# Nanobody design against a Brevibacillus DUF2007 protein

The target is a DUF2007 domain-containing protein from Brevibacillus.

Target sequence: MLENKSVYYVTSWDDAAVYTRALEAMNIPHAVESPGSPLDLSEGQLAIVLPHLPARTHSKVRELFQGEGERYPD

Starting nanobody, numbered sequentially rather than by an antibody scheme: QVQLVESGGGLVQPGRSLRLSCAASGYTISNKFMAWYRQAPGKQRELVASITSSGSTYYADSVKGRFTISRDNGKNTVYLQMNSLKPEDTAVYYCNVVAKGYWGQGTQVTVSS

Co-folded model of the target and the binder:
Amino acid sequence: MLENKSVYYVTSWDDAAVYTRALEAMNIPHAVESPGSPLDLSEGQLAIVLPHLPARTHSKVRELFQGEGERYPD
Amino acid sequence: QVQLVESGGGLVQPGRSLRLSCAASGYTISNKFMAWYRQAPGKQRELVASITSSGSTYYADSVKGRFTISRDNGKNTVYLQMNSLKPEDTAVYYCNVVAKGYWGQGTQVTVSS
């Protein structure tokens, strides 16, 4: 279970595999969440959830996803 | 108009090498998250290798140590060096810009004695 969830990125389940394998290769902690609470995901979507990360590592994540992501609720 | 064109496939004997190229036009791929996939007849397409904009790489276990993904920023091209080829590597190989839906037509690789 991922501690200190900070941001998330919504993706398809097919693309999620590509992103998670890249994060694993970069040794960046993450979790994958399916539709349900607390995230309001549609069928066919997954969220890649990241904890609070040091600025340098966070920059790598933003570059990987080409975006800022969304703030994880609560 | 975005086009990805794969080339370098062919028929080779087991143990030989091939180098695939993926050249892009209408889109700059030198700083993008790029992937190579392959699809054998009757099977689902599988991720083979990927390279991030920063150069971090991933390889499927079945190709690790034999395949190398690389990028040439000056040529807007991504490569897949395939060494020690096995019959199990026989497939159509596609390059893809992750999450953008840009795919090439693929290049056939056939490894047979």

Every structure and every effect on binding described here comes from computation, not from experiment.

## Mutant 1

Thr52→Gly + Tyr58→Lys + Ala99→Gly reduces predicted binding. In the starting nanobody, Thr52 and Tyr58 of CDR2 rest on target Leu64 and Arg21 respectively, and Ala99 of CDR3 meets target Tyr19. The mutant cannot be placed reliably. The glycines remove packing surface and lysine may repel the arginine, but their effects cannot be separated.

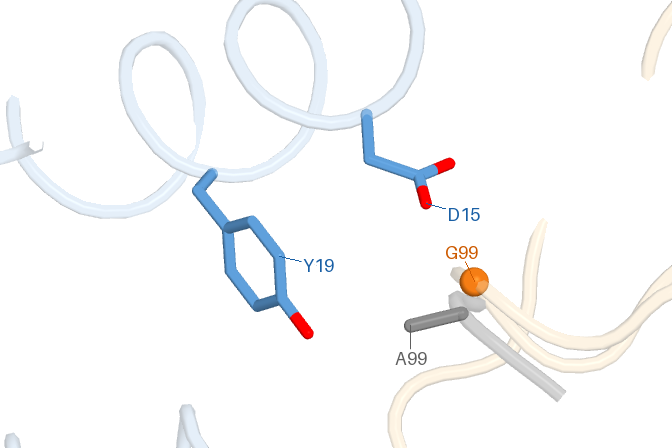
Ala99→Gly near target Asp15 and Tyr19, overlaid on the parent's pose, with the old side chain gray, the new one orange and target residues blue. Dashes in these pictures mark polar contacts in a single prediction; the discussion ignores those that don't recur across predictions.

## Mutant 2

With Tyr58→Phe, computed binding goes up. Having lost its hydroxyl, the ring moves from target Arg21 to Ala22, Ala25 and Met26, a nonpolar patch that probably suits phenylalanine better. Target Arg21 now forms a salt bridge with binder Asp61 and a hydrogen bond with the backbone of binder Tyr59, while framework Tyr37 gains contact with target Asp14. This mutant becomes the parent.

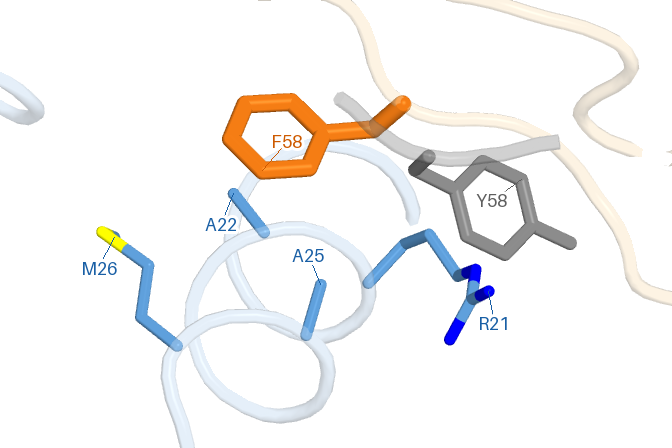
Tyr58→Phe with target Arg21, Ala22, Ala25 and Met26.

## Mutant 3

Phe33→Ile + Val98→Ile lowers computed binding. In CDR1, Phe33 lies against target Val18, Tyr19 and Leu64, which the smaller isoleucine only grazes. In CDR3, Ile98 keeps valine's contacts with target Asp15, Val18 and Tyr19. The binder gains a backbone hydrogen bond from Asn31 to target Gln66, but loses its hydrogen bond and salt bridge to target Arg21, which may matter more.

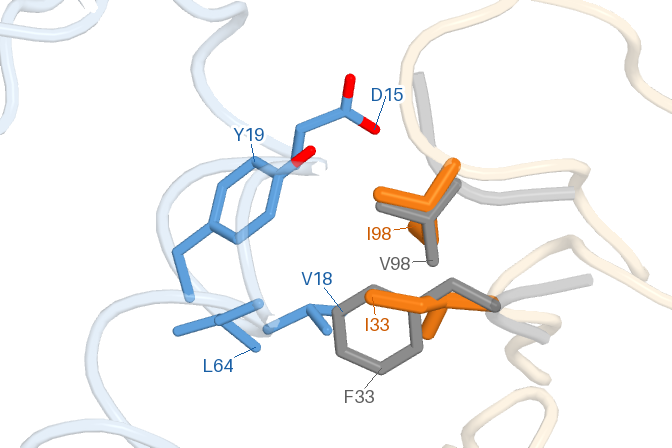
Val98→Ile + Phe33→Ile with target Asp15, Val18, Tyr19 and Leu64.

## Mutant 4

Phe33→Ile alone also reduces predicted binding. Contact with target Val18, Tyr19 and Leu64 again becomes marginal, and binder Phe58 shifts from target Ala22 toward Arg21. New hydrogen bonds from binder Asn31 and Lys32 to target Gln66 apparently fail to repay the lost hydrophobic packing.

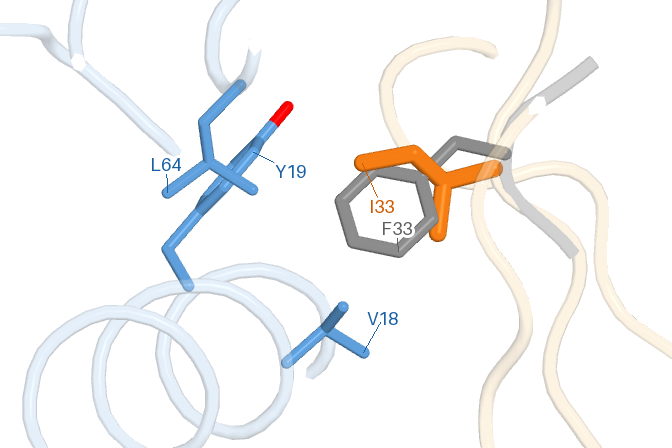
Phe33→Ile beside target Val18, Tyr19 and Leu64.

## Mutant 5

After Phe33→Lys + Tyr59→Trp + Ala99→Tyr, computed binding goes down sharply, and no dependable complex emerges. Lysine brings a charge to the largely hydrophobic site of binder Phe33. Tyrosine adds bulk where the backbone of binder Ala99 hydrogen-bonds to target Asp15. Either could be disruptive, and the effect of binder Trp59 cannot be read here.

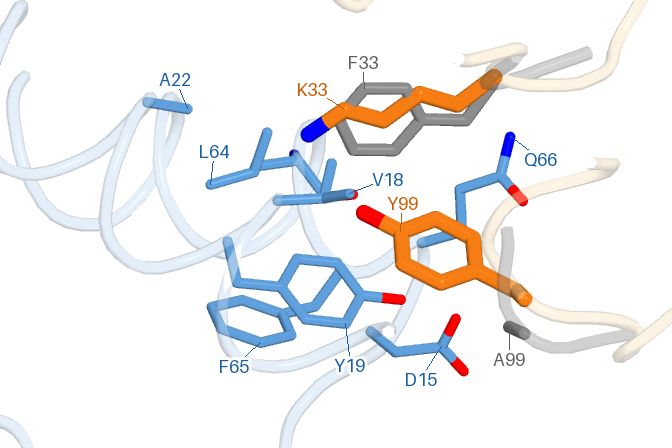
Ala99→Tyr + Phe33→Lys overlaid on the parent's pose, with target residues including Asp15, Val18, Tyr19 and Leu64.

## Mutant 6

Val98→Ile greatly reduces predicted binding. The parent's valine sits against target Asp15, Val18 and Tyr19, on one face of a helix, and a single extra carbon leaves the binding mode uncertain. This suggests a tight fit. The same swap costs less in mutant 3, perhaps because the smaller binder residue at 33 leaves more room.

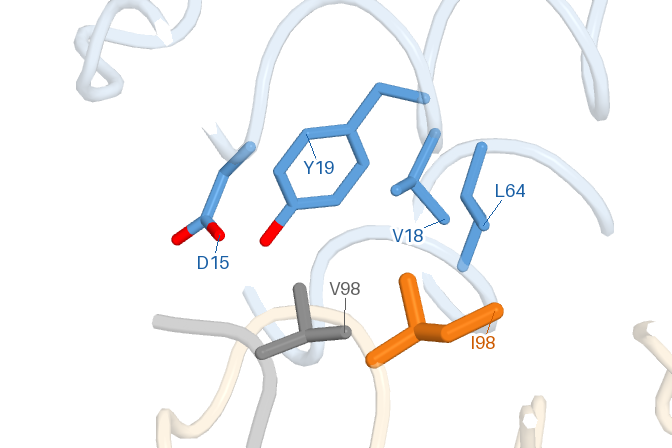
Val98→Ile with target Asp15, Val18, Tyr19 and Leu64.

## Mutant 7

Asn31→Thr leaves computed binding essentially unchanged. Neither residue at this CDR1 position makes lasting contact with the target, which fits a neutral result. The parent keeps asparagine.

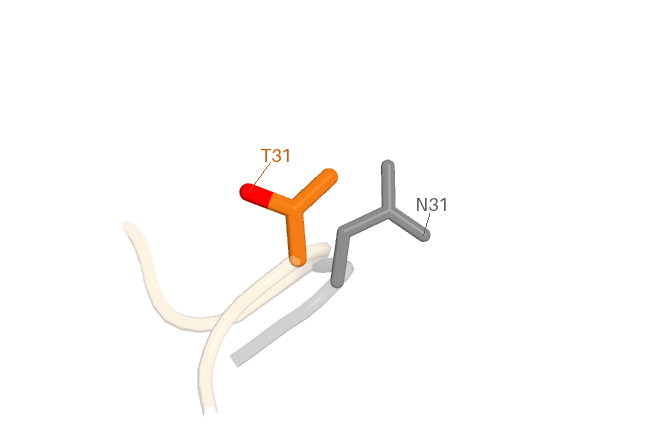
Asn31→Thr, with no target residue near enough to draw.

## Mutant 8

With Ser54→Gly + Val98→Tyr + Ala99→Tyr, predicted binding drops steeply. Glycine removes the CDR2 serine that hydrogen-bonds to target Glu63, and two large rings replace small CDR3 residues beside target Asp15. Crowding is a plausible cause, though there is no trustworthy pose to confirm it.

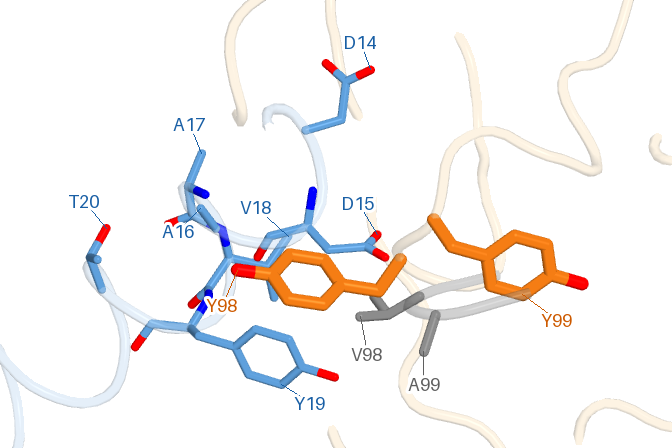
Val98→Tyr + Ala99→Tyr overlaid on the parent's pose, beside target Asp14 through Thr20.

## Mutant 9

Asn31→Lys + Lys32→Tyr + Phe33→Ile improves predicted binding. The backbone of binder Lys31 hydrogen-bonds to target Gln66, Tyr32 finds no stable partner, and Ile33 only brushes the patch that phenylalanine covered.

Since Phe33→Ile alone is unfavorable, one or both neighboring swaps seem to change its effect. The contacts do not explain how, because the same backbone bond appears in mutants 3 and 4. All three CDR1 swaps pass into the new parent.

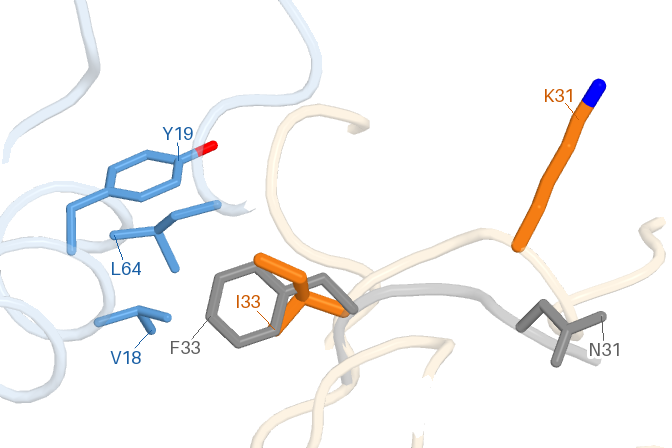
Phe33→Ile + Asn31→Lys with target Val18, Tyr19 and Leu64.

## Mutant 10

Ser53→Asp + Tyr59→Trp, both in CDR2, raises computed binding. Asp53 lightly touches target Gln66, whereas serine had no consistent contact, and binder Ile33 now settles against target Leu64. Trp59 keeps tyrosine's backbone hydrogen bond to target Arg21. This comparison alone cannot divide the credit, and both swaps are carried forward.

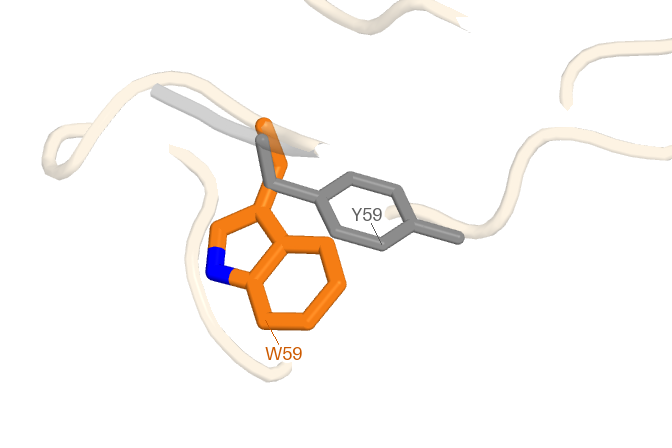
Tyr59→Trp, with no target residue close enough to show.

## Mutant 11

With Ile33→Phe + Phe58→Met + Val98→Arg, predicted binding is much reduced, and the nanobody finds no convincing placement. Flexible methionine replaces the ring on target Ala22 and Ala25, and phenylalanine returns beside target Leu64. Arginine could in principle pair with target Asp15, but is probably too long and polar for valine's site.

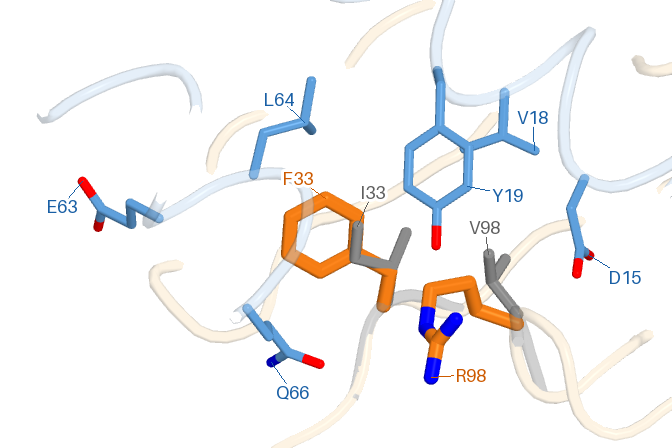
Val98→Arg + Ile33→Phe overlaid on the parent's pose, with target residues including Asp15, Val18, Tyr19 and Leu64.

## Mutant 12

Asp53→Gln + Ala99→His sends computed binding far down. Gln53 hydrogen-bonds to the target backbone at Glu63 and Leu64, His99 keeps the backbone bond to target Asp15, and CDR1 gains packing, although binder Lys31 loses its bond to target Gln66. These contacts do not readily explain so large a loss. Histidine's bulk may contribute, but added contacts are evidently no guarantee of improvement.

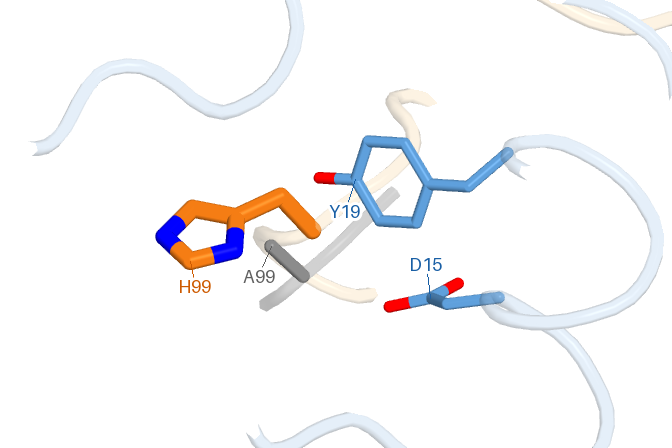
Ala99→His beside target Asp15 and Tyr19.

## Mutant 13

Ser50→Thr + Asp53→Tyr + Ser54→Asn strongly reduces predicted binding. Like the serines they replace, Thr50 and Asn54 only skim target Val18 and Glu63 respectively. Tyr53 lies against target Glu63 and Gln66 and hydrogen-bonds to the former's backbone. The contacts offer no clear cause, though all three CDR2 side chains grow.

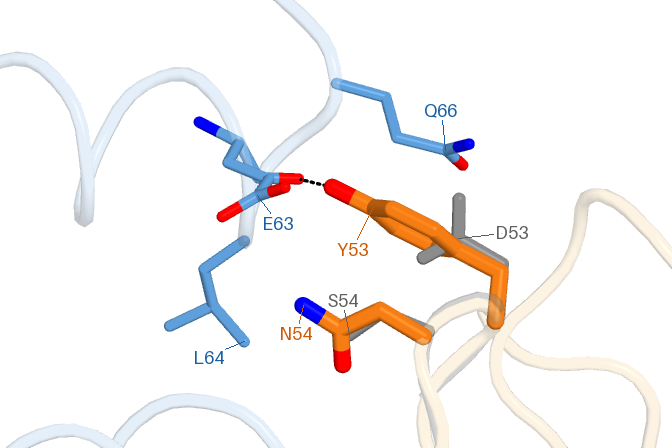
Asp53→Tyr + Ser54→Asn with target Glu63, Leu64 and Gln66.

## Mutant 14

After Phe58→Tyr + Trp59→Tyr + Val98→Leu, computed binding falls a long way. Each position keeps its target partners, but binder Ile33 loses its packing against target Leu64. Leucine's different shape may disturb the fit, and the hydroxyl at 58 may suit target Ala22 and Ala25 poorly. Even conservative swaps can be costly together.

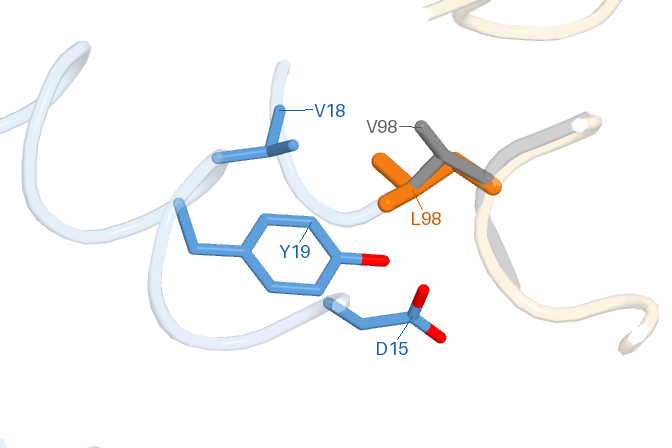
Val98→Leu with target Asp15, Val18 and Tyr19.

## Mutant 15

Lys31→Gly + Ala99→Tyr brings a large reduction in predicted binding and leaves the complex poorly defined. Both parent residues bond through their backbones, Lys31 to target Gln66 and Ala99 to target Asp15. Glycine may loosen CDR1, while tyrosine may keep CDR3 from approaching the helix.

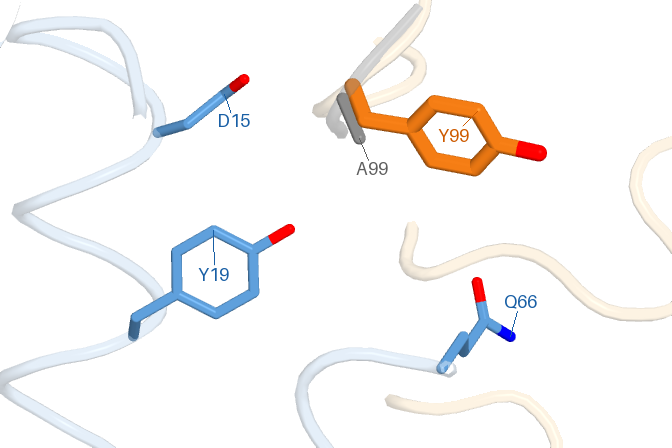
Ala99→Tyr overlaid on the parent's pose, near target Asp15, Tyr19 and Gln66.

## Mutant 16

With Trp59→Tyr alone, computed binding goes down. The backbone bond to target Arg21 persists, but binder Lys64 now sits near that arginine, bringing two positive charges together. This reversal supports a role for tryptophan in mutant 10, perhaps through shaping the nearby binder surface.

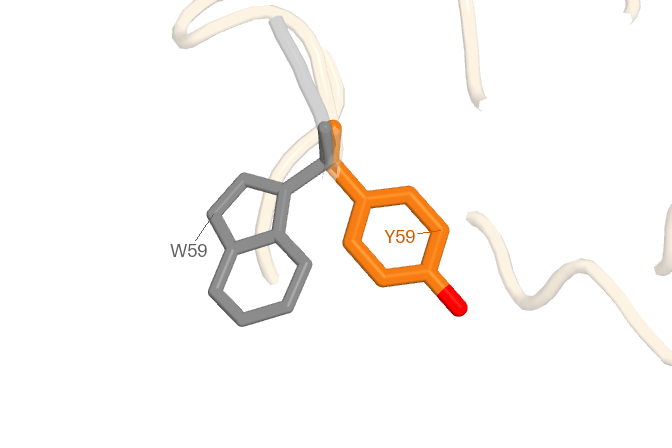
Trp59→Tyr, with no target residue within drawing range.

## Mutant 17

Ser50→Asn lowers predicted binding severely. Serine scarcely reaches target Val18, whereas asparagine presses against it, and binder Ile33 loses its hold on target Leu64. A larger polar group against a hydrophobic side chain may both shed water at a cost and nudge the interface out of position.

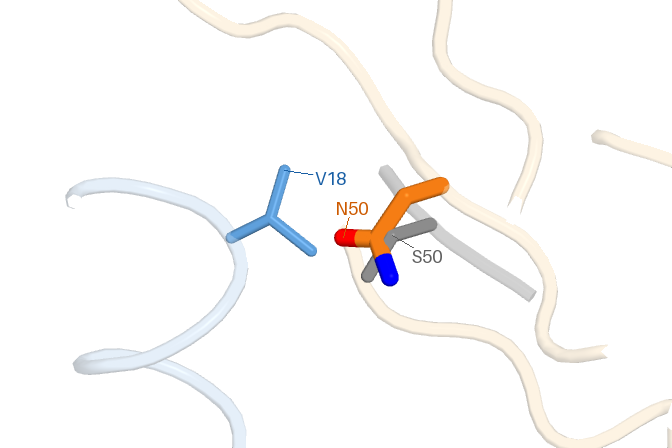
Ser50→Asn beside target Val18.

## Mutant 18

With Val98→Asn + Ala99→Asn, computed binding goes down heavily, and no reliable arrangement is found. Amides are probably poor replacements for small nonpolar side chains beside target Val18 and Tyr19, and could also disturb the backbone bond to target Asp15.

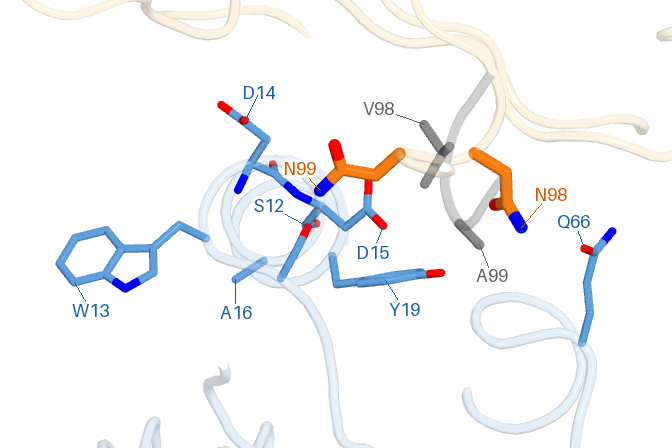
Ala99→Asn + Val98→Asn overlaid on the parent's pose, with target residues including Asp14, Asp15 and Tyr19.

## What the predictions favor

The best design is mutant 10, which carries Asn31→Lys + Lys32→Tyr + Phe33→Ile + Ser53→Asp + Tyr58→Phe + Tyr59→Trp. Its predicted binding is far better than that of the starting nanobody, and its interface is modelled with moderate confidence.

Final sequence: QVQLVESGGGLVQPGRSLRLSCAASGYTISKYIMAWYRQAPGKQRELVASITDSGSTFWADSVKGRFTISRDNGKNTVYLQMNSLKPEDTAVYYCNVVAKGYWGQGTQVTVSS

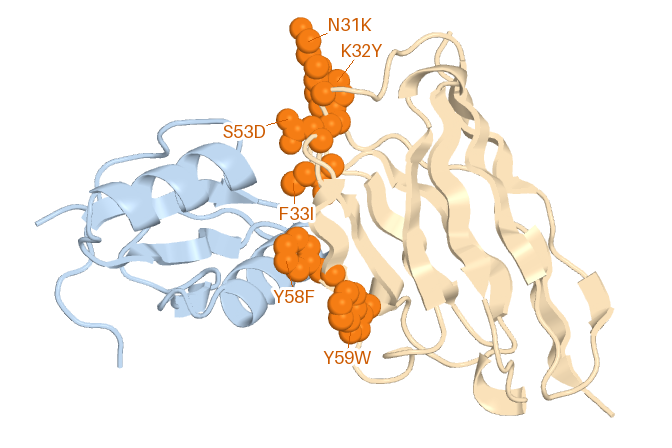
The final complex, with the target pale blue, the binder pale orange and side chains that differ from the start as orange spheres.

The predictions favor a close fit along the target helix from Asp14 to Ala25. The binder's framework holds one end, with Tyr37, Arg45 and Trp103 around target Asp14 and Leu47 on target Ala17 and Val18, though no mutant tests these positions. In CDR3, compact Val98 covers target Asp15, Val18 and Tyr19, and small Ala99 supplies a backbone hydrogen bond. Farther along, the binder does best with a nonpolar ring at 58, on target Ala22 and Ala25, and tryptophan at 59, whose backbone meets target Arg21.

CDR1 reaches a second patch, with Ile33 on target Leu64 and the Lys31 backbone on target Gln66. Isoleucine is favored only in the company of binder Lys31 and Tyr32, so the three are best kept together.

The predictions argue against enlarging binder Val98 or putting asparagine in place of Ser50. They also disfavor every combination tried with a polar residue at binder position 98 or a replacement for Ala99. Near this helix, small side chains that already fit are preferred to larger ones that merely add contacts.